# Designing a minibinder for an Imm1 family immunity protein

The target is an Imm1 family immunity protein from an unclassified Pedobacter.

Target sequence: MQLDFDKWNHNVNIGKSIDLTNADFSIVLEKFNQLDQKQFTQIILGGDNDHLIVGGGKGNYVCTFSTNNNDEFYNLINKAASENEDIDLVTGGQEGTFPATIVVGEDAALKALKYYFENQKMNPDLTWEE

Starting binder: QLPYSYTPEEGAKVVSDLQNALEALKKLGKPLSEEDKKKIIKALNEVMKDYPFAAAPYRVKIKKLVKAN

In silico complex, binder last:
């Protein structure tokens, strides 16, 4: 399992991948806490076939689970959000306007990351939508 | 390698293409077959493989339109 993170220098991504073999969750937490919607806008936890992607920063995150060799995608749902609201975020170095229903807070994003780090699955206590 | 590492120019083109697809589907005056709905979802998933966050908002919106059609 690996952790990929971006790092933007103007329009050039100089981000890296970290091998998580024998790693503690602390390195995932460190890179998550670095997300700022500017220099650091995206992390990816997992591998080529199955991974959790977390984008954004500063309290607003989009969490996407990709599975089945990247043929199935699930978004973490903010059940408290209005279906008619949008939130502007920078993810993967790209500005975007996201439905508020797929934008979650820090606690939900961390629960998803921790569960995936431990189990390589979507956290079943959270709501996901294909 | 980061599978989702793309330039702002590449991301903007993806957004533009998906915006145009969304607008075309809004203007569609006839029902889609179940096979066409599946093709549309498959095409969105292909874009998600390389451009997940550029595509994610449009995938949500287009899936709603396709489901409602």
């Amino acid at each position: 399992m690996q952790l990929d993170f971006d790092k933007w220098n103007h329009n050039v991504n100089i981000g890296k991948s970290i091998d998580l073999t024998n790693a503690d969750f602390s390195i995932v937490l460190e890179k998550f806490n670095q997300l700022d919607q500017k220099q650091f806008t995206q992390i990816i936890l997992g591998g080529d076939n199955d991974h959790l992607i977390v984008g954004g920063g500063k309290g607003n995150y989009v969490c996407t689970f990709s599975t089945n060799n990247n043929d199935e995608f699930y978004n973490l749902i903010n059940k408290a959000a209005s279906e008619n609201e949008d939130i502007d975020l920078v993810t993967g170095g790209q500005e975007g306007t996201f439905p508020a229903t797929i934008v979650v807070g820090e606690d939900a994003a961390l629960k998803a990351l921790k569960y995936y780090f431990e189990n390589q699955k979507m956290n079943p206590d959270l709501t996901w939508e294909e | 390698q980061l599978p989702y590492s793309y330039t702002p120019e590449e991301g903007a083109k993806v957004v533009s293409d998906l915006q145009n697809a969304l607008e075309a589907l809004k203007k569609l005056g006839k029902p889609l077959s179940e096979e066409d709905k599946k093709k549309i979802i498959k095409a969105l998933n292909e874009v998600m493989k390389d451009y997940p966050f550029a595509a994610a908002p449009y995938r949500v919106k287009i899936k709603k339109l396709v489901k409602a059609n």

Every structure and binding effect described here is computed rather than measured.

## Helix 3 and the N-terminal loop

On this prediction, the binder replacements A12L/K61S/K63Y would make binding weaker. In the starting design, K63 in helix 3 hydrogen bonds to the backbone of target E130, while A12 and K61 only graze the target. The variant has no reliable bound structure, so its contacts cannot explain the loss. The starting design remains the running best.

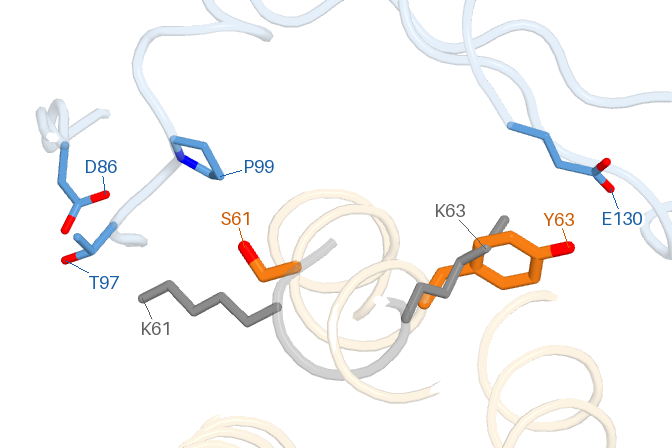
Binder K61S/K63Y near target D86, T97, P99 and E130, with old side chains gray, new ones orange and target residues blue. Only one of the repeated predictions is pictured each time, with dashes for its possible hydrogen bonds; some don't hold up in repeat predictions, and the text doesn't count them.

Consider Q1E/Y4F. Relative to the running best, predicted affinity is about the same, and neither replacement is kept. Position 1 stays peripheral. In the binder's N-terminal loop, Y4 rests against target I44 and I53 and hydrogen bonds to target H51. F4 lacks the hydroxyl and lies against target D4, D6, Q42 and I44, which may compensate for the lost bond.

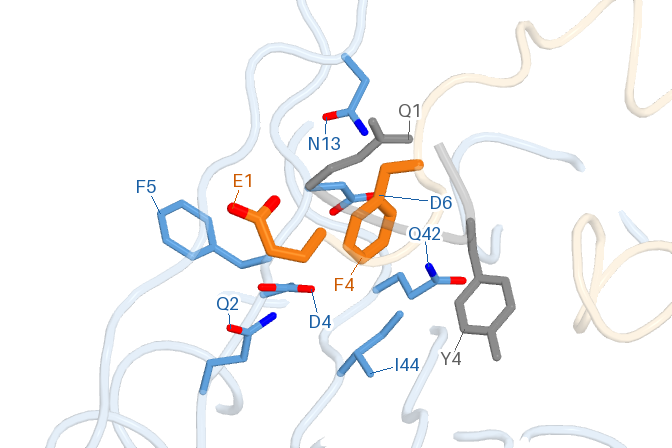
Binder Q1E/Y4F with target Q2, D4, D6, Q42 and I44.

## Helix 2 and target D71

Predicted affinity following E9D/K49M/K63E turns out lower, so the running best stands. Binder E9 only brushes target N11, but K49 in helix 2 lies against target N70 and forms a salt bridge with target D71. Methionine cannot supply that charge, and E63 could be repelled by target E130. Both explanations are inferences, because the variant cannot be placed with confidence.

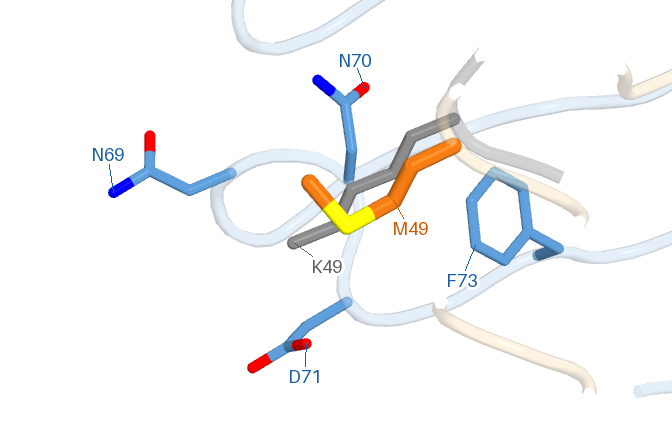
Binder K49M beside target N69, N70, D71 and F73.

In the Y4A/K49Y/R59W variant, modelled recognition of the target is poorer than in the running best, which is retained. The replacements remove the ring at position 4, the charge at 49, and an arginine that both leans on target F73 and hydrogen bonds to its backbone. No dependable complex emerges, and the effects cannot be separated.

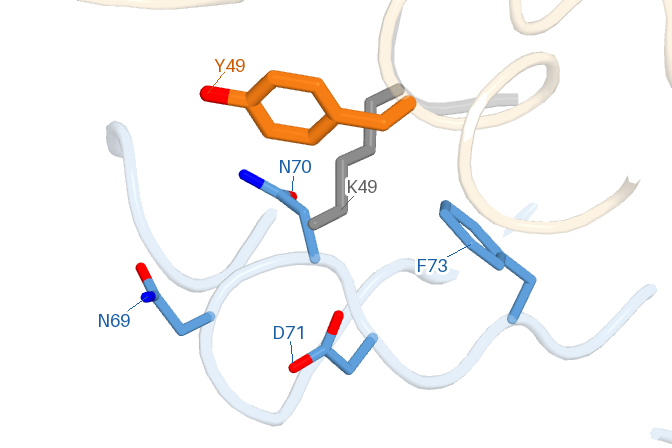
Binder K49Y beside target N69, N70, D71 and F73.

## Around target D4 and D71

L2K/E46L would make binding stronger on this prediction, and both replacements are carried forward. Binder L2 only skims the surface around target D4, whereas K2 settles against that aspartate. Binder E46 sits close to the like charge of target D71, whereas L46 makes no lasting contact. Either a positive charge near one acid or relief of repulsion from the other could account for the gain.

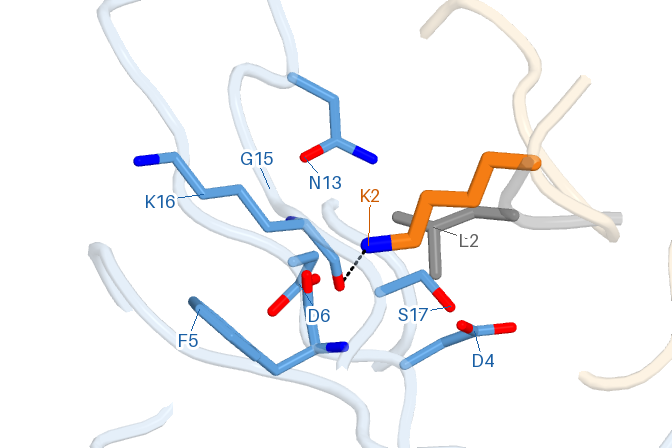
Binder L2K with target D4, G15, K16 and S17.

Consider K2L/G11R. Computed affinity is lowered, and the running best is unchanged. Back as leucine, position 2 hardly reaches target D4. In helix 1, R11 turns glycine's faint contact with target Q94 into a close one and hydrogen bonds to the backbone of target E95. Added contacts do not guarantee a better design.

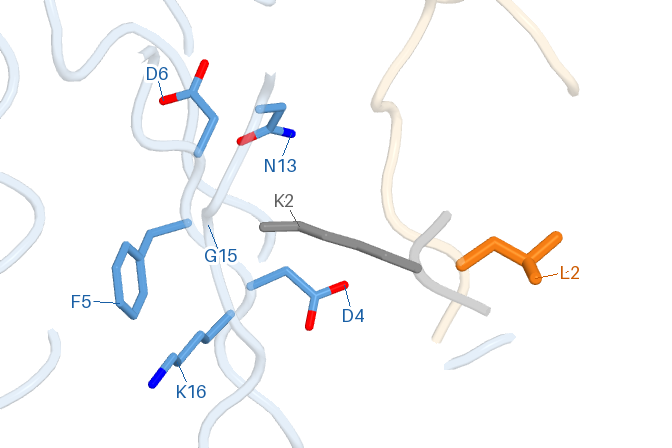
Binder K2L with target D4, N13, G15 and K16.

## The hydrophobic face of helix 3 and the loop

Expected affinity after K49L/F53L/P57Q comes out lower, and the variant is set aside. In the running best, F53 nestles among target Q42, I53, V62 and T91, and P57 meets target T97 and F98. The variant has no trustworthy placement. Losing the salt bridge from binder K49 is as plausible a cause as disturbing this face.

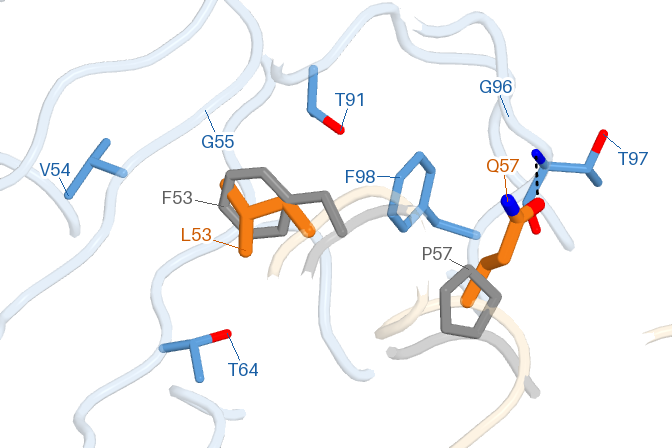
Binder F53L/P57Q with target V54, G55, T91, T97 and F98.

In the K2L/P3K/A56V variant, predicted recognition is greatly improved, and it becomes the running best. Binder P3 scarcely reaches target I44. K3 lies along target I44, G47 and H51, forms a salt bridge with target D4 and hydrogen bonds to the backbone of target G46. Its own backbone also bonds to target D4, plausibly using the amide hydrogen that proline lacks. Binder L2 now rests against target D4, G15 and K16, suggesting that its value depends on its neighbor.

In helix 3, V56 reaches target T64 and F98, where alanine makes no stable contact, as if filling a small hydrophobic gap. Binder K61 also gains a bond to the backbone of target T97. Both loop and helix may contribute.

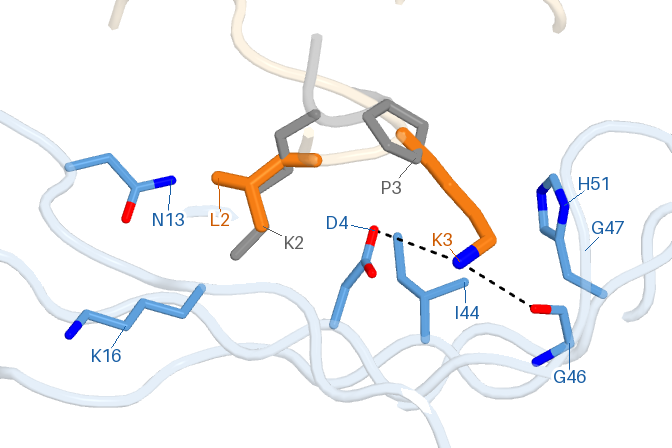
Binder K2L/P3K with target D4, K16, I44, G46, G47 and H51.

On this prediction, L2V/P57I/K63R would make binding much weaker, so it is not adopted. The shorter V2 keeps only target K16, and binder K3 loses its salt bridge to target D4 and its bond to target G46. I57 still meets target F98, while R63 lies against target E130 without lysine's backbone bond. A loosened loop is one likely cause.

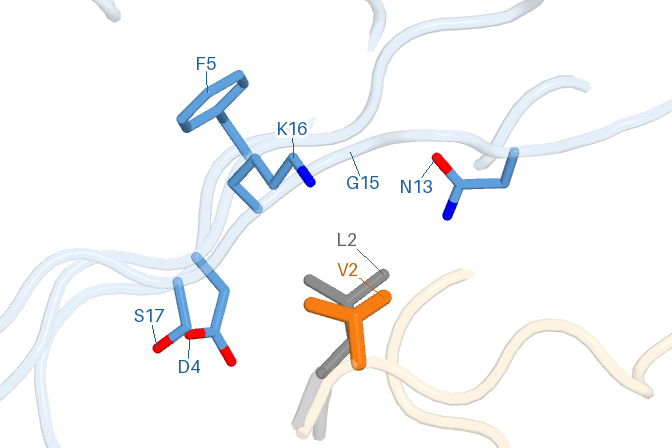
Binder L2V with target D4, G15, K16 and S17.

## Target F73 and E130

Consider R59H/K63Y/K67M. Modelled affinity is sharply lowered, and the running best stays. H59 still touches target F73 but loses the bond to its backbone. Y63 contacts and hydrogen bonds to target E130, while M67 gives up a glancing contact there. Elsewhere, binder K3 loses its bond to target G46, and binder K64 its salt bridge to target E83, so the damage may extend beyond the replaced sites.

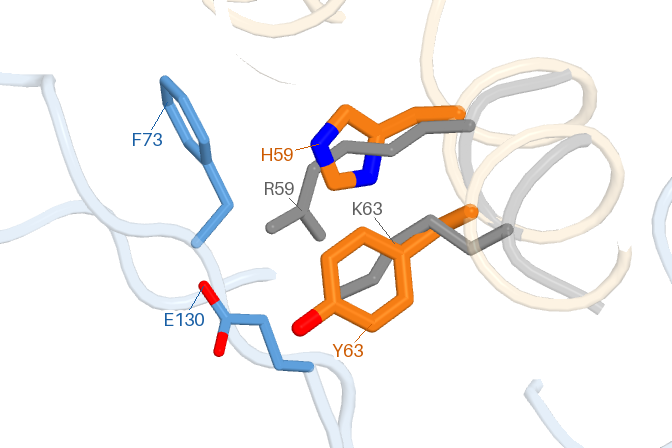
Binder R59H/K63Y with target F73 and E130.

## The surface around target Q42 and I44

Predicted affinity following K3Q/G11R turns out far lower, and neither replacement is kept. Neutral Q3 loses lysine's salt bridge and hydrogen bonds and merely brushes target D4, Q42 and I44. R11 gains hydrogen bonds to target T91 and rests on target Q94. Losing the lysine probably matters, although G11R also appears in an earlier setback and may carry its own cost.

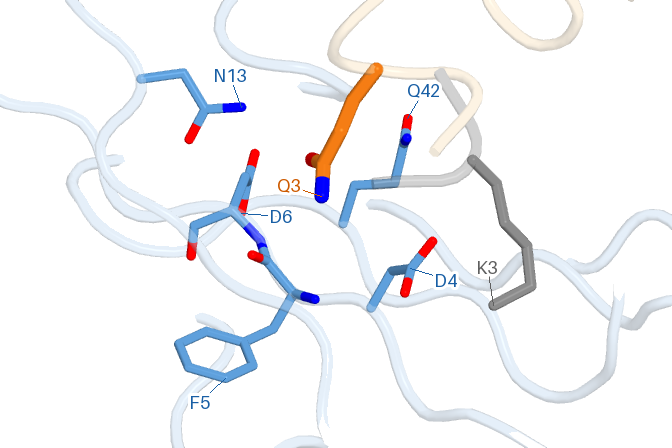
Binder K3Q near target D4, D6, N13 and Q42, with the old binder overlaid on the new pose.

In the K3A/F53I/R59G variant, computed recognition is far poorer than in the running best, which carries on. The replacements remove the lysine paired with target D4, the ring against target I44 and I53, and the arginine on target F73. Glycine may also destabilize helix 3. The bound arrangement is too uncertain to distinguish these causes.

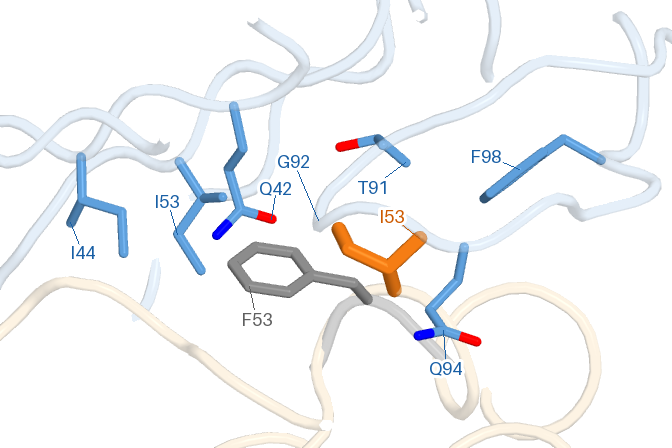
Binder F53I with target Q42, I44, I53, T91 and G92.

L2R/F53S/K61E would make binding much weaker on this prediction, and it is dropped. R2 leaves target G15 and K16, forms a salt bridge with target D4 and bonds to the backbone of target G47. Binder K3 loses its hold on that same aspartate, suggesting that the adjacent cations compete. S53 trades much of the ring's packing for a hydrogen bond to target Q42, and E61 loses the bond to target T97.

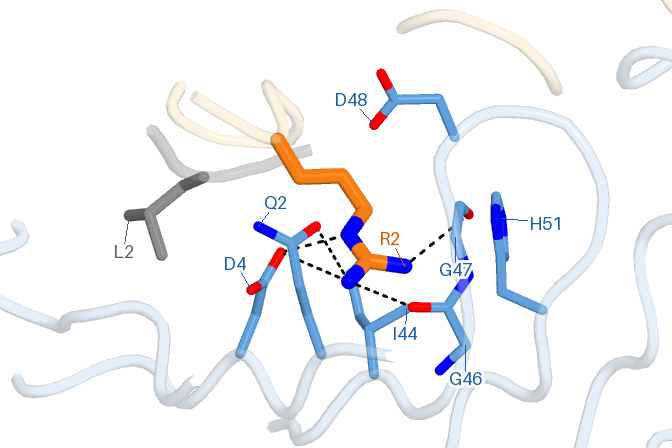
Binder L2R with target D4, I44, G46, G47 and H51.

Consider N45S/F53A. Predicted affinity is neither clearly raised nor lowered, so the running best is retained. Binder N45 rests on target F73, which S45 only grazes, and A53 keeps just faint contacts around target Q42, T91 and G92. The contacts do not explain this tolerance, but the well-packed F53 appears less essential than it looks.

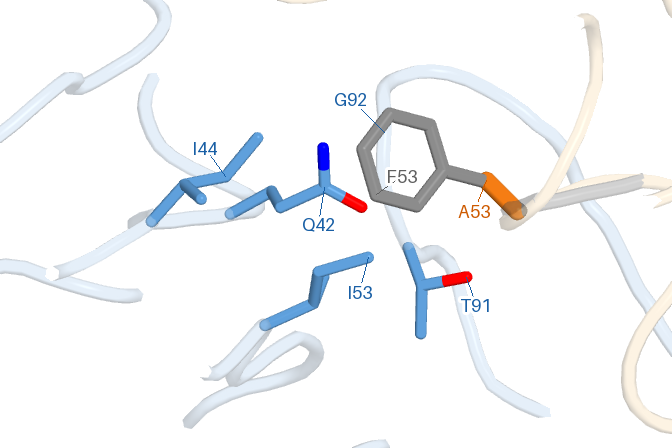
Binder F53A with target Q42, I44, I53, T91 and G92.

## Helices 2 and 3 around target F73

Expected affinity following S5N/R59Y/K63R turns out higher, and this variant becomes the running best. Y59 preserves arginine's contact with target F73 and the bond to its backbone, and also reaches target E130. R63 exchanges lysine's backbone bond for packing against target E130, while N5 gains only a light touch on target N13. Tyrosine's broad ring and hydroxyl offer a plausible explanation, though R59Y is not tested alone.

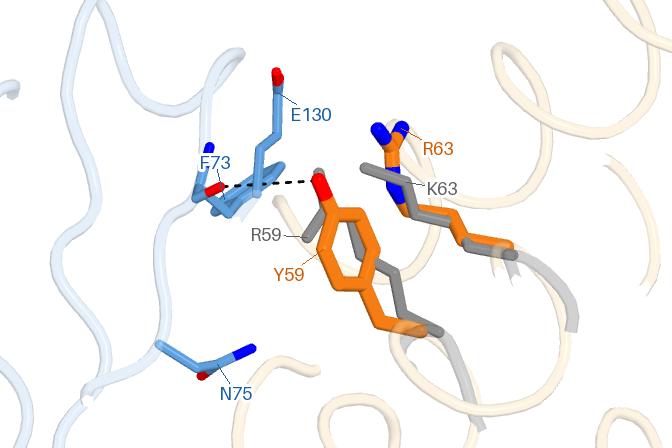
Binder R59Y/K63R with target F73, N75 and E130.

In the N45W/K49S/K64Y variant, modelled recognition is far poorer, and the running best holds. The short, neutral S49 loses the salt bridge to target D71 and a bond to the backbone of target N69. Y64 loses the salt bridge to target E83, and W45, despite its bulk, hardly meets target F73. Binder Y59 also comes away from that ring, suggesting that the whole patch loosens.

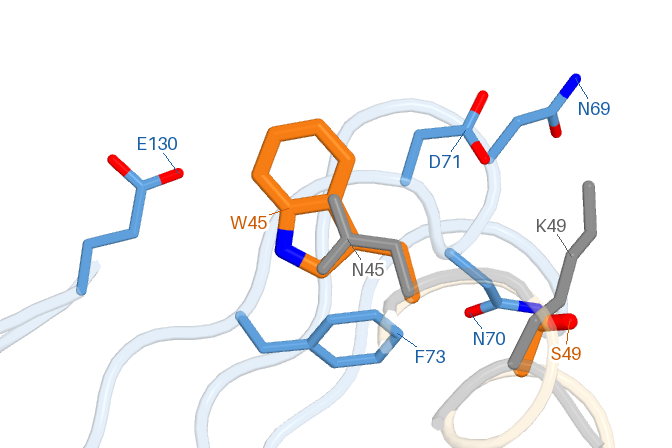
Binder N45W/K49S with target N69, N70, D71, F73 and E130.

## Aromatic residues facing target I44

On this prediction, Y4S/F53L would make binding weaker, and it is not kept. S4 loses tyrosine's close contact with target I44 and H51, including the hydrogen bond, while L53 still meets target Q42 and I53. Binder K49 also loses its salt bridge. Since variants with F4 or A53 are tolerated, the missing ring at position 4 is the likelier cause.

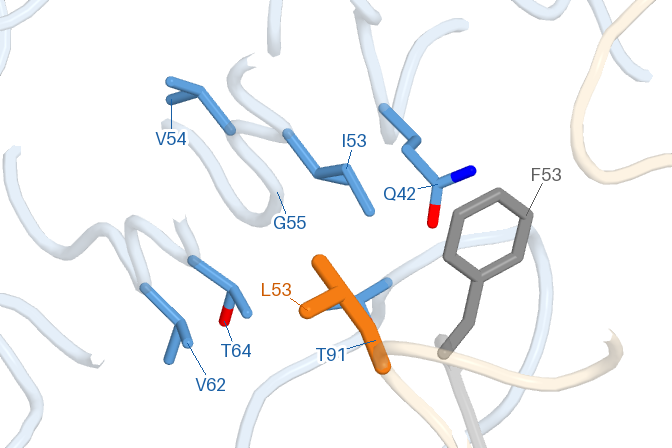
Binder F53L with target Q42, I53, V62 and T91.

## The whole interface

The best design overall carries P3K/S5N/E46L/A56V/R59Y/K63R, with position 2 back at its original leucine. It is predicted to bind far better than the start, and its interface is modelled with confidence.

Final binder: QLKYNYTPEEGAKVVSDLQNALEALKKLGKPLSEEDKKKIIKALNLVMKDYPFAAVPYYVKIRKLVKAN

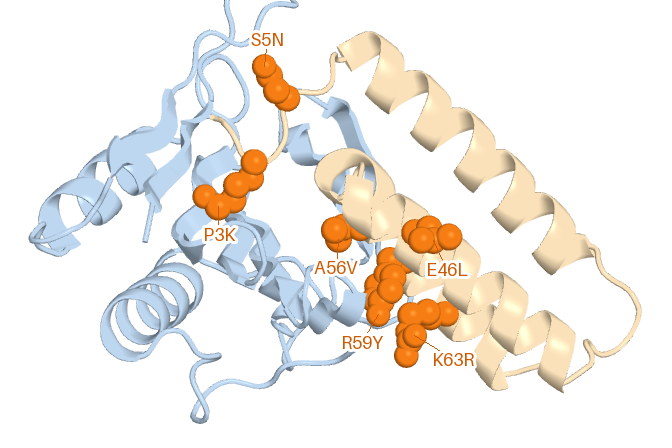
The final complex, with the target pale blue, the binder pale orange and side chains that differ from the start as orange spheres.

Because replacements always come in groups, preferences at single positions are inferences. In the binder's loop, the predictions favor lysine at 3 to pair with target D4, leucine beside it at 2, and an aromatic ring at 4 against target I44. In helix 3, they favor a small hydrophobic side chain at 56 against target T64 and F98, and a residue at 59, such as tyrosine, that both covers target F73 and bonds to its backbone. Position 53 appears less demanding than its contacts suggest.

Around these sites, the predictions favor keeping binder K49, K61 and K64 opposite target D71, D86 and E83, respectively. They also favor avoiding an acid at binder position 46, a competing arginine beside K3, and arginine at 11, whose added contacts come with no predicted gain.